Scientist: What surface does the binder cover on this target, a metazoan ubiquitin-like protein? Here are the sequences.

Target: MRSRNIPTNKINLRLILVSGKTKEFLFRPSDSAGDIAQTVFEKWPEDWAEEAVAKAENLRLIYQGRFLQSNVTLRALGLPFGKTTVMHLVLRENLPEPNSQDQRQKSEGGRCSCCSASCCIL

Starting minibinder: QEIYYYYEYPEDDLWIRYERDEDGTYQTTTLRLRIYDENGNERYLWTKTIYDYDTDELKIYTYIQ

Colleague: Mostly a face of beta strands and adjoining loops, where the target's Ile16, Val18, Phe67 and His88 lie among several arginines. However believable, the structures and binding effects here are all computed, not measured.

Scientist: What does Asp54 to Glu do, in a binder loop?

Colleague: Predicted affinity is about the same. Neither acid keeps a stable contact with the target, so the starting design remains the incumbent.

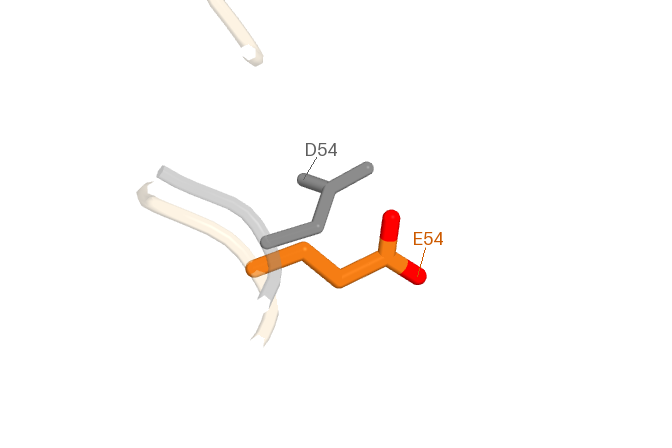
Asp54 to Glu, with the old side chain gray, the new one orange, and no target residue (blue in close-ups) near enough to draw. Each close-up shows one of several predicted models, with close polar atoms joined by dashes; the discussion ignores those that don't recur across predictions.

Scientist: And its neighbor, Tyr53 to Thr?

Colleague: Predicted affinity is higher, and this mutant becomes the incumbent. Tyrosine only grazes the target's Thr84 and Val86, and threonine makes no lasting contact. The binder resettles, however, and its Tyr51 gains a hydrogen bond to the target's Thr84 backbone. Removing the bulky ring may allow that fit.

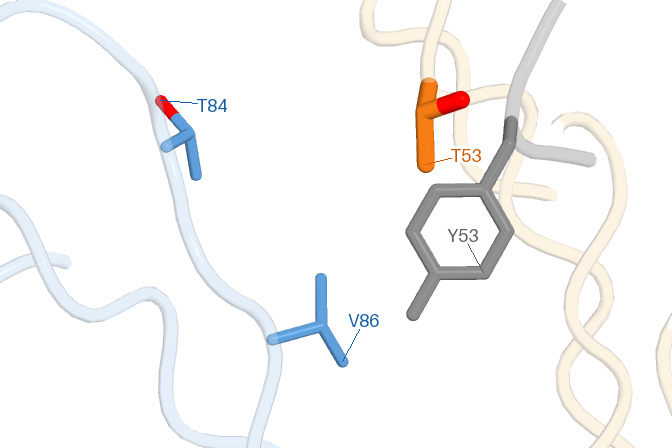
Tyr53 to Thr, with target Thr84 and Val86.

Scientist: What about Thr62 to Arg, in the fifth strand?

Colleague: Expected affinity hardly moves, so threonine stays. It skims the target's Val18, Ser19 and Gly20, whereas arginine lies against Ser19 and hydrogen-bonds to its backbone. The binder's Thr47 loses its packing against target Val18, perhaps cancelling the gain.

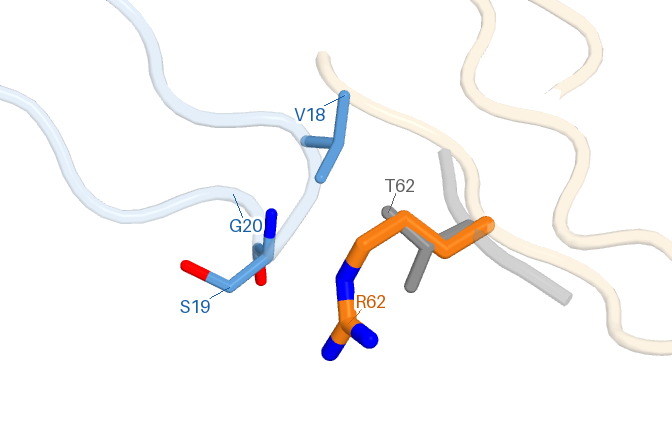
Thr62 to Arg near target Val18, Ser19 and Gly20, with the old binder overlaid on the new pose.

Scientist: In the same strand, Leu58 to Asn?

Colleague: That is expected to reduce affinity sharply, and it is dropped. Leucine rests against the target's Arg14 and Ile16, while the mutant cannot be placed reliably at all. A short, polar amide probably covers that largely nonpolar patch poorly.

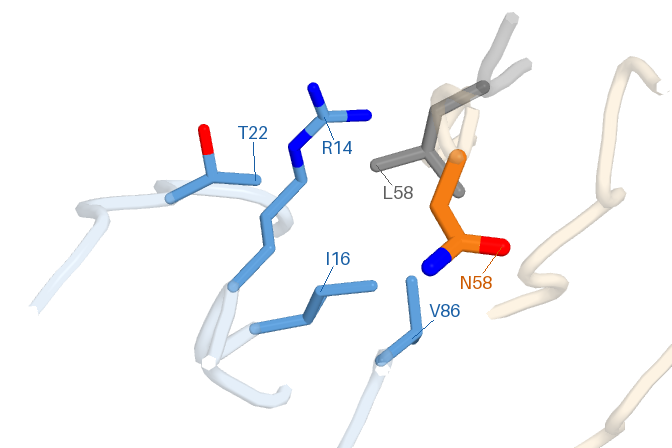
Leu58 to Asn, overlaid on the earlier pose, with target Arg14, Ile16, Thr22 and Val86.

Scientist: How does Thr47 to Leu fare, in the fourth strand?

Colleague: It is expected to enhance affinity, and it joins Thr53 in the incumbent. Threonine touches the target's Val18 and hydrogen-bonds to its backbone. Leucine keeps only the packing, and the binder's Leu33 eases away from that valine. A larger hydrophobic side chain here seems worth more than the bond.

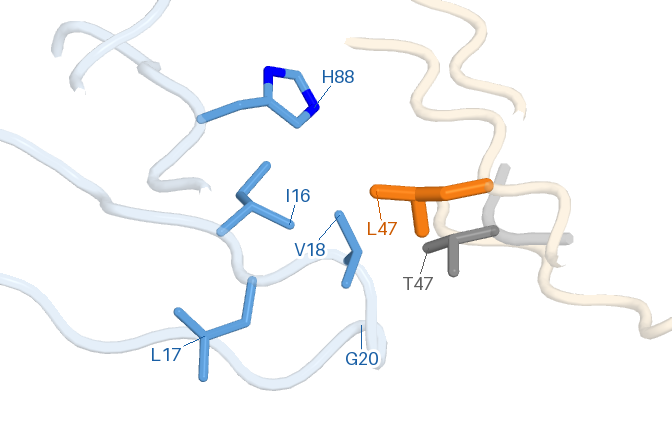
Thr47 to Leu, with target Ile16, Leu17, Val18, Gly20 and His88.

Scientist: With Leu47 in place, what does Thr62 to Arg do?

Colleague: Again there is no real change in predicted affinity, and it is left out. Arginine replaces threonine's faint contacts with packing against target Ser19 and a hydrogen bond, now to the target's Val18 backbone. An added bond need not pay off.

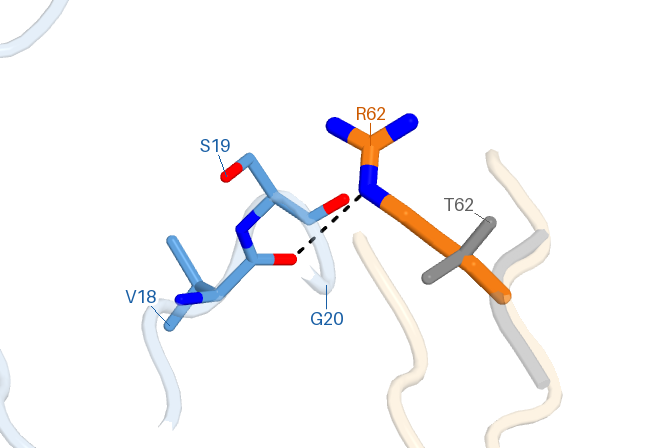
Thr62 to Arg near target Val18, Ser19 and Gly20, with the old binder superposed on the new pose.

Scientist: And Asp56 to Glu, in the fifth strand?

Colleague: Predicted affinity holds level, so aspartate stays. Its backbone hydrogen-bonds to the target's Arg14, while glutamate instead touches target Thr84 and bonds to that backbone. It looks like an even trade.

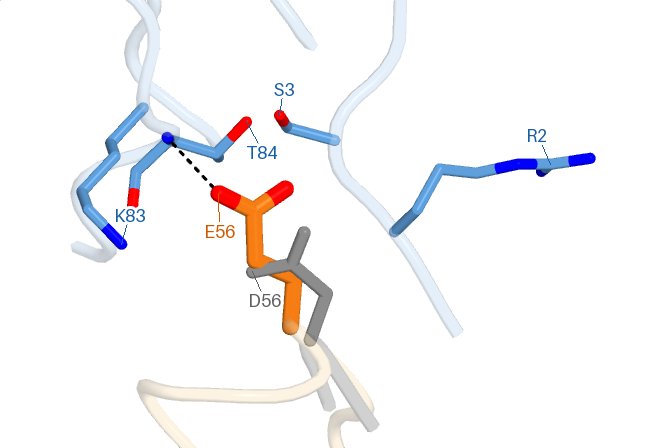
Asp56 to Glu near target Arg2, Ser3, Lys83 and Thr84, with the old binder overlaid on the new pose.

Scientist: What happens with Leu58 to Val?

Colleague: Predicted affinity is lower, and the incumbent stands. Valine is hydrophobic but shorter, and scarcely reaches the target's Arg14 and Ile16, where leucine sits snugly. Reach appears to matter.

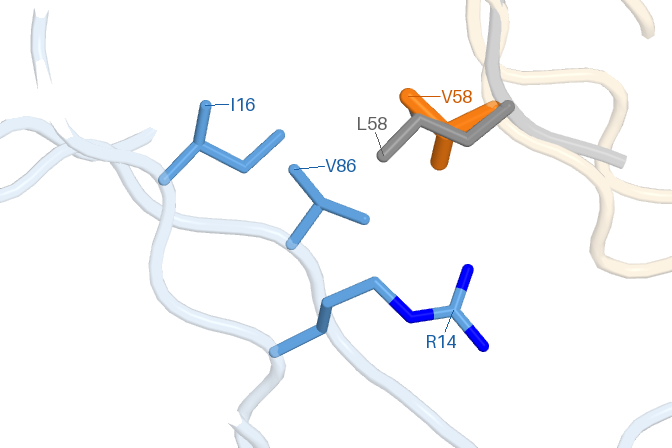
Leu58 to Val near target Arg14, Ile16 and Val86, with the old binder superposed on the new pose.

Scientist: In the third strand, Leu31 to Phe?

Colleague: The mutation is expected to reduce affinity, so leucine remains. Leucine meets the target's His88, and the ring adds Ile62 and Val90. The binder's Leu33 also regains target Val18, but its Tyr5 loses a hydrogen bond to target Arg66, and its Leu14 leaves target Arg92. The extra bulk may push the binder off those contacts.

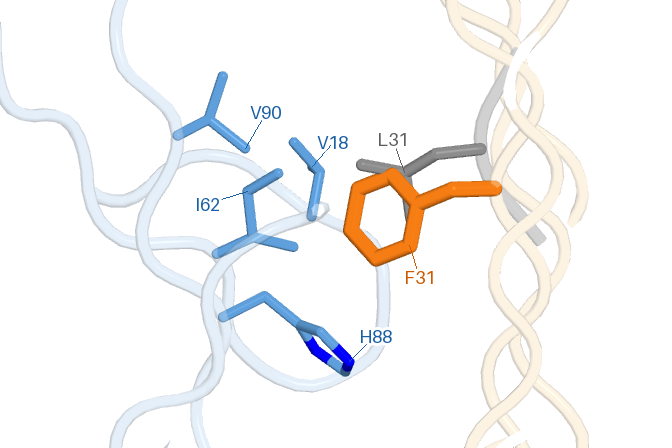
Leu31 to Phe, with target Val18, Ile62, His88 and Val90.

Scientist: What about Tyr51 to Phe, in the fourth strand?

Colleague: Modelled affinity is much the same, and tyrosine is kept. Without the hydroxyl, the hydrogen bond to the target's Thr84 backbone goes, but the ring stays against Val86 and also meets Thr84. The binder's Asp56 now bonds to that threonine, possibly compensating.

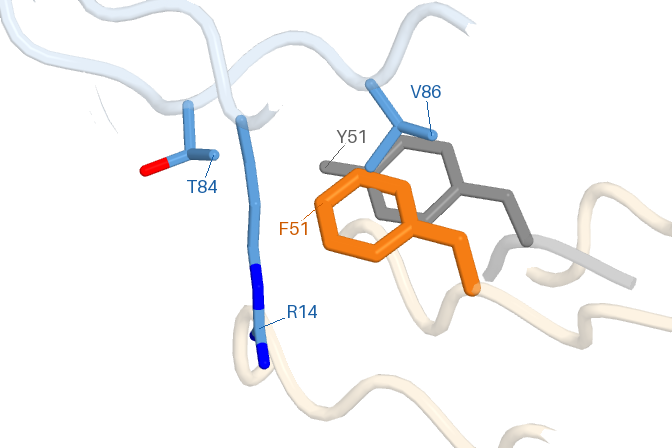
Tyr51 to Phe, with target Arg14, Thr84 and Val86.

Scientist: And Tyr6 to Ala, in the first strand?

Colleague: It leaves predicted affinity essentially unchanged and is not adopted. Tyrosine leans on Gln105 in a target loop, and alanine has no persistent partner, so that contact seems dispensable.

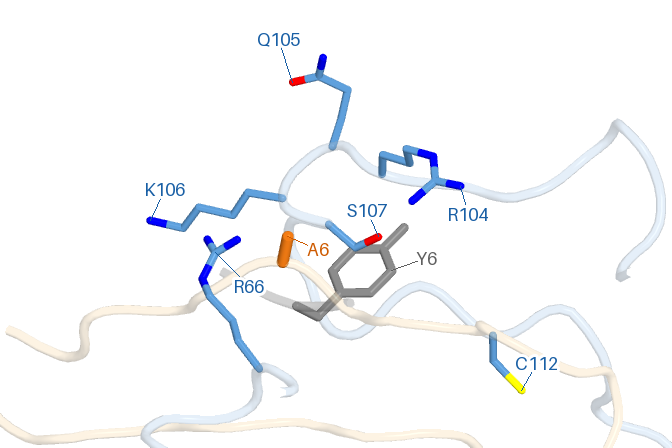
Tyr6 to Ala, with target residues including Arg66, Arg104 and Gln105.

Scientist: How does Leu58 to Glu compare?

Colleague: In predicted affinity it roughly ties the incumbent, which stays. Glutamate exchanges leucine's packing against the target's Arg14 and Ile16 for salt bridges to Arg2 and Arg14. The binder's Ile60 picks up target Ile16 as its Thr49 lets go. Charge pairing, unavailable to asparagine or valine, apparently makes up for the leucine.

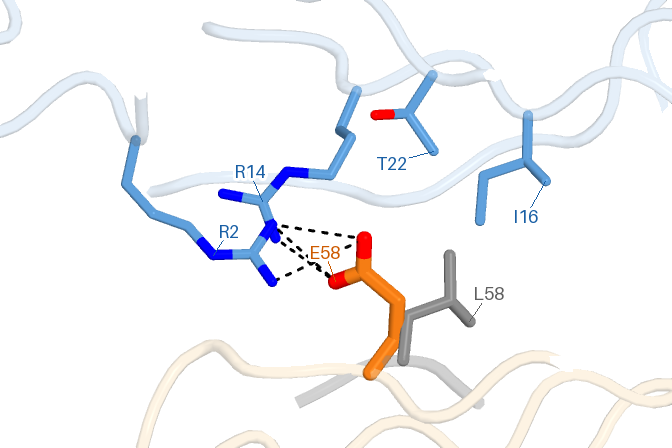
Leu58 to Glu, with target Arg2, Arg14, Ile16 and Thr22.

Scientist: In the second strand, Arg20 to His?

Colleague: No clear difference in affinity is predicted, so arginine stays. It only brushes the target's Gln64, and histidine finds no regular contact. The bond from binder Tyr5 to target Arg66 also disappears, suggesting that it is not essential by itself.

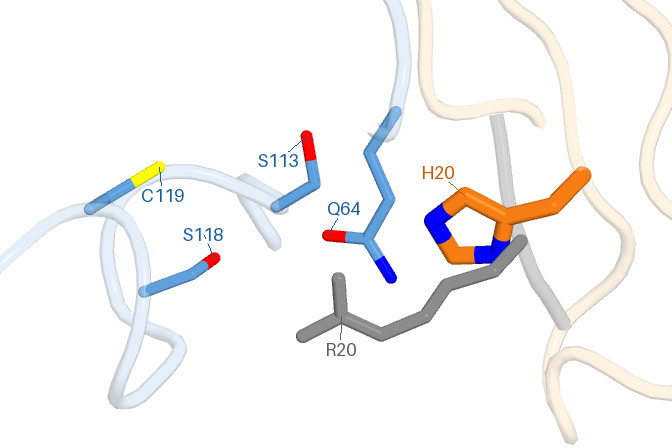
Arg20 to His, with target Gln64, Ser113, Ser118 and Cys119.

Scientist: Also in that strand, what does Leu14 to Ala do?

Colleague: Predicted affinity is lower, and the mutant is set aside. Leucine spans the target's Phe67 and Arg92, whereas alanine keeps only Phe67. The binder's Asp13 loses its salt bridge to Arg92, and its Tyr5 the bond to target Arg66. New contacts from binder Tyr9 and Asp12 do not seem to repay this.

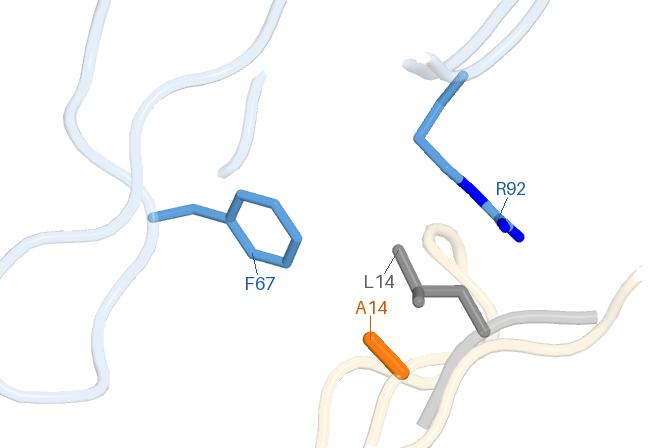
Leu14 to Ala, with target Phe67 and Arg92.

Scientist: And Leu33 to Val, in the third strand?

Colleague: Expected affinity is comparable, and the incumbent holds. Valine settles against the target's Val18, which leucine only grazes, but the binder's Leu45 and Leu47 may already cover it well enough.

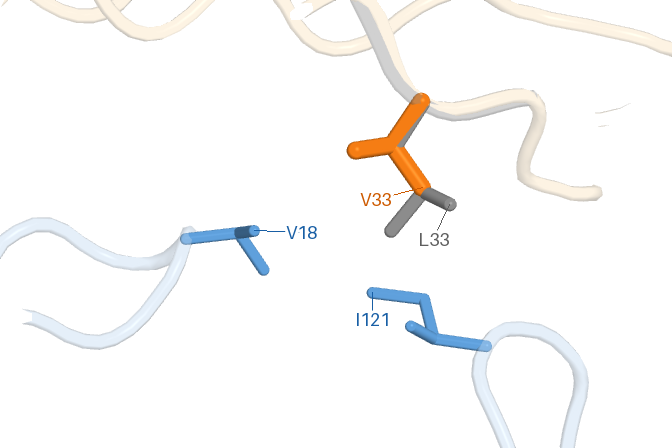
Leu33 to Val near target Val18 and Ile121, with the old binder overlaid on the new pose.

Scientist: What about Leu45 to Phe, in the fourth strand?

Colleague: This is expected to reduce affinity, so leucine is retained. The ring keeps leucine's contact with target Val18 and adds Ser19, while binder Tyr5 loses its bond to target Arg66. Since the Arg20 mutant tolerates that loss, the contacts do not fully explain the drop.

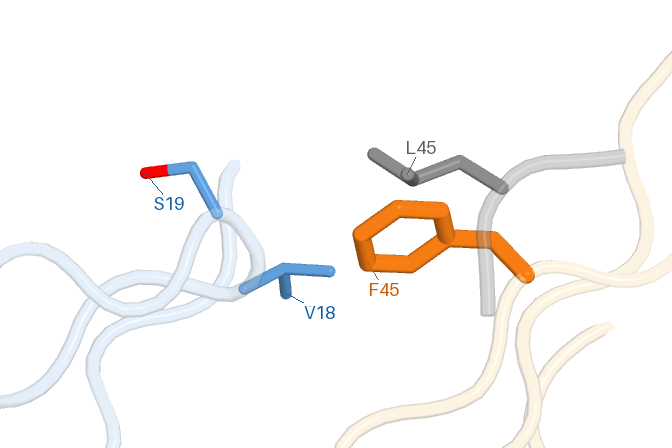
Leu45 to Phe, with target Val18 and Ser19.

Scientist: And Leu14 to Asn?

Colleague: Predicted affinity is far lower, and leucine stays. Asparagine loses the target's Phe67 and hardly reaches Arg92. The binder's Asp12 takes over the Arg92 salt bridge from Asp13, and binder Tyr5 loses its bond to target Arg66. Even alanine holds on to Phe67, so nonpolar contact there probably matters.

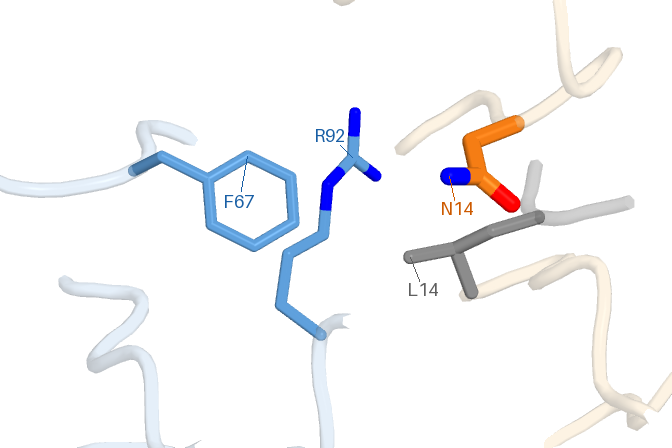
Leu14 to Asn, with target Phe67 and Arg92.

Scientist: Which design is best overall?

Colleague: The one carrying Tyr53 to Thr and Thr47 to Leu. Its predicted affinity is far higher than the starting design's, and its interface is modelled with confidence.

Final minibinder: QEIYYYYEYPEDDLWIRYERDEDGTYQTTTLRLRIYDENGNERYLWLKTIYDTDTDELKIYTYIQ

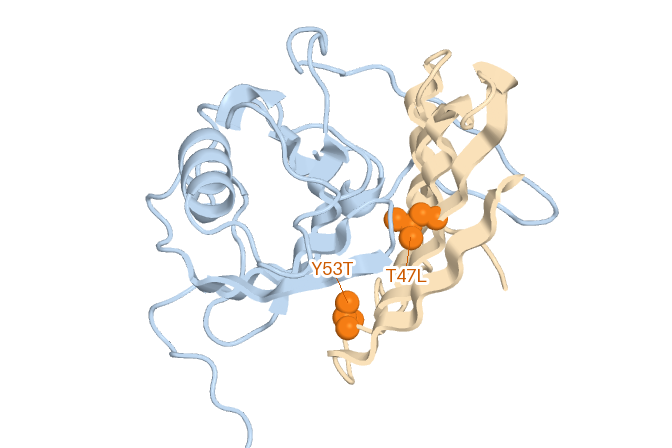
The final complex, with the target pale blue, the binder pale orange, and the side chains changed from the start as orange spheres.

Scientist: So what does this target want from a binder?

Colleague: The predictions favor well-fitted hydrophobic side chains: binder Leu14 against target Phe67 and Arg92, Leu45 and Leu47 against target Val18, and Leu31 against target His88. Binder position 58 needs to engage target Arg14, through leucine's packing or glutamate's charge. Either tyrosine or phenylalanine at binder 51 suits target Val86, and threonine is preferred to tyrosine at 53. The binder's Tyr7, Ile16, Tyr18 and Thr49 also line the interface, though no mutant tests them. The predictions argue against asparagine at binder 14 or 58, shrinking those leucines to alanine and valine respectively, and phenylalanine at 31 or 45.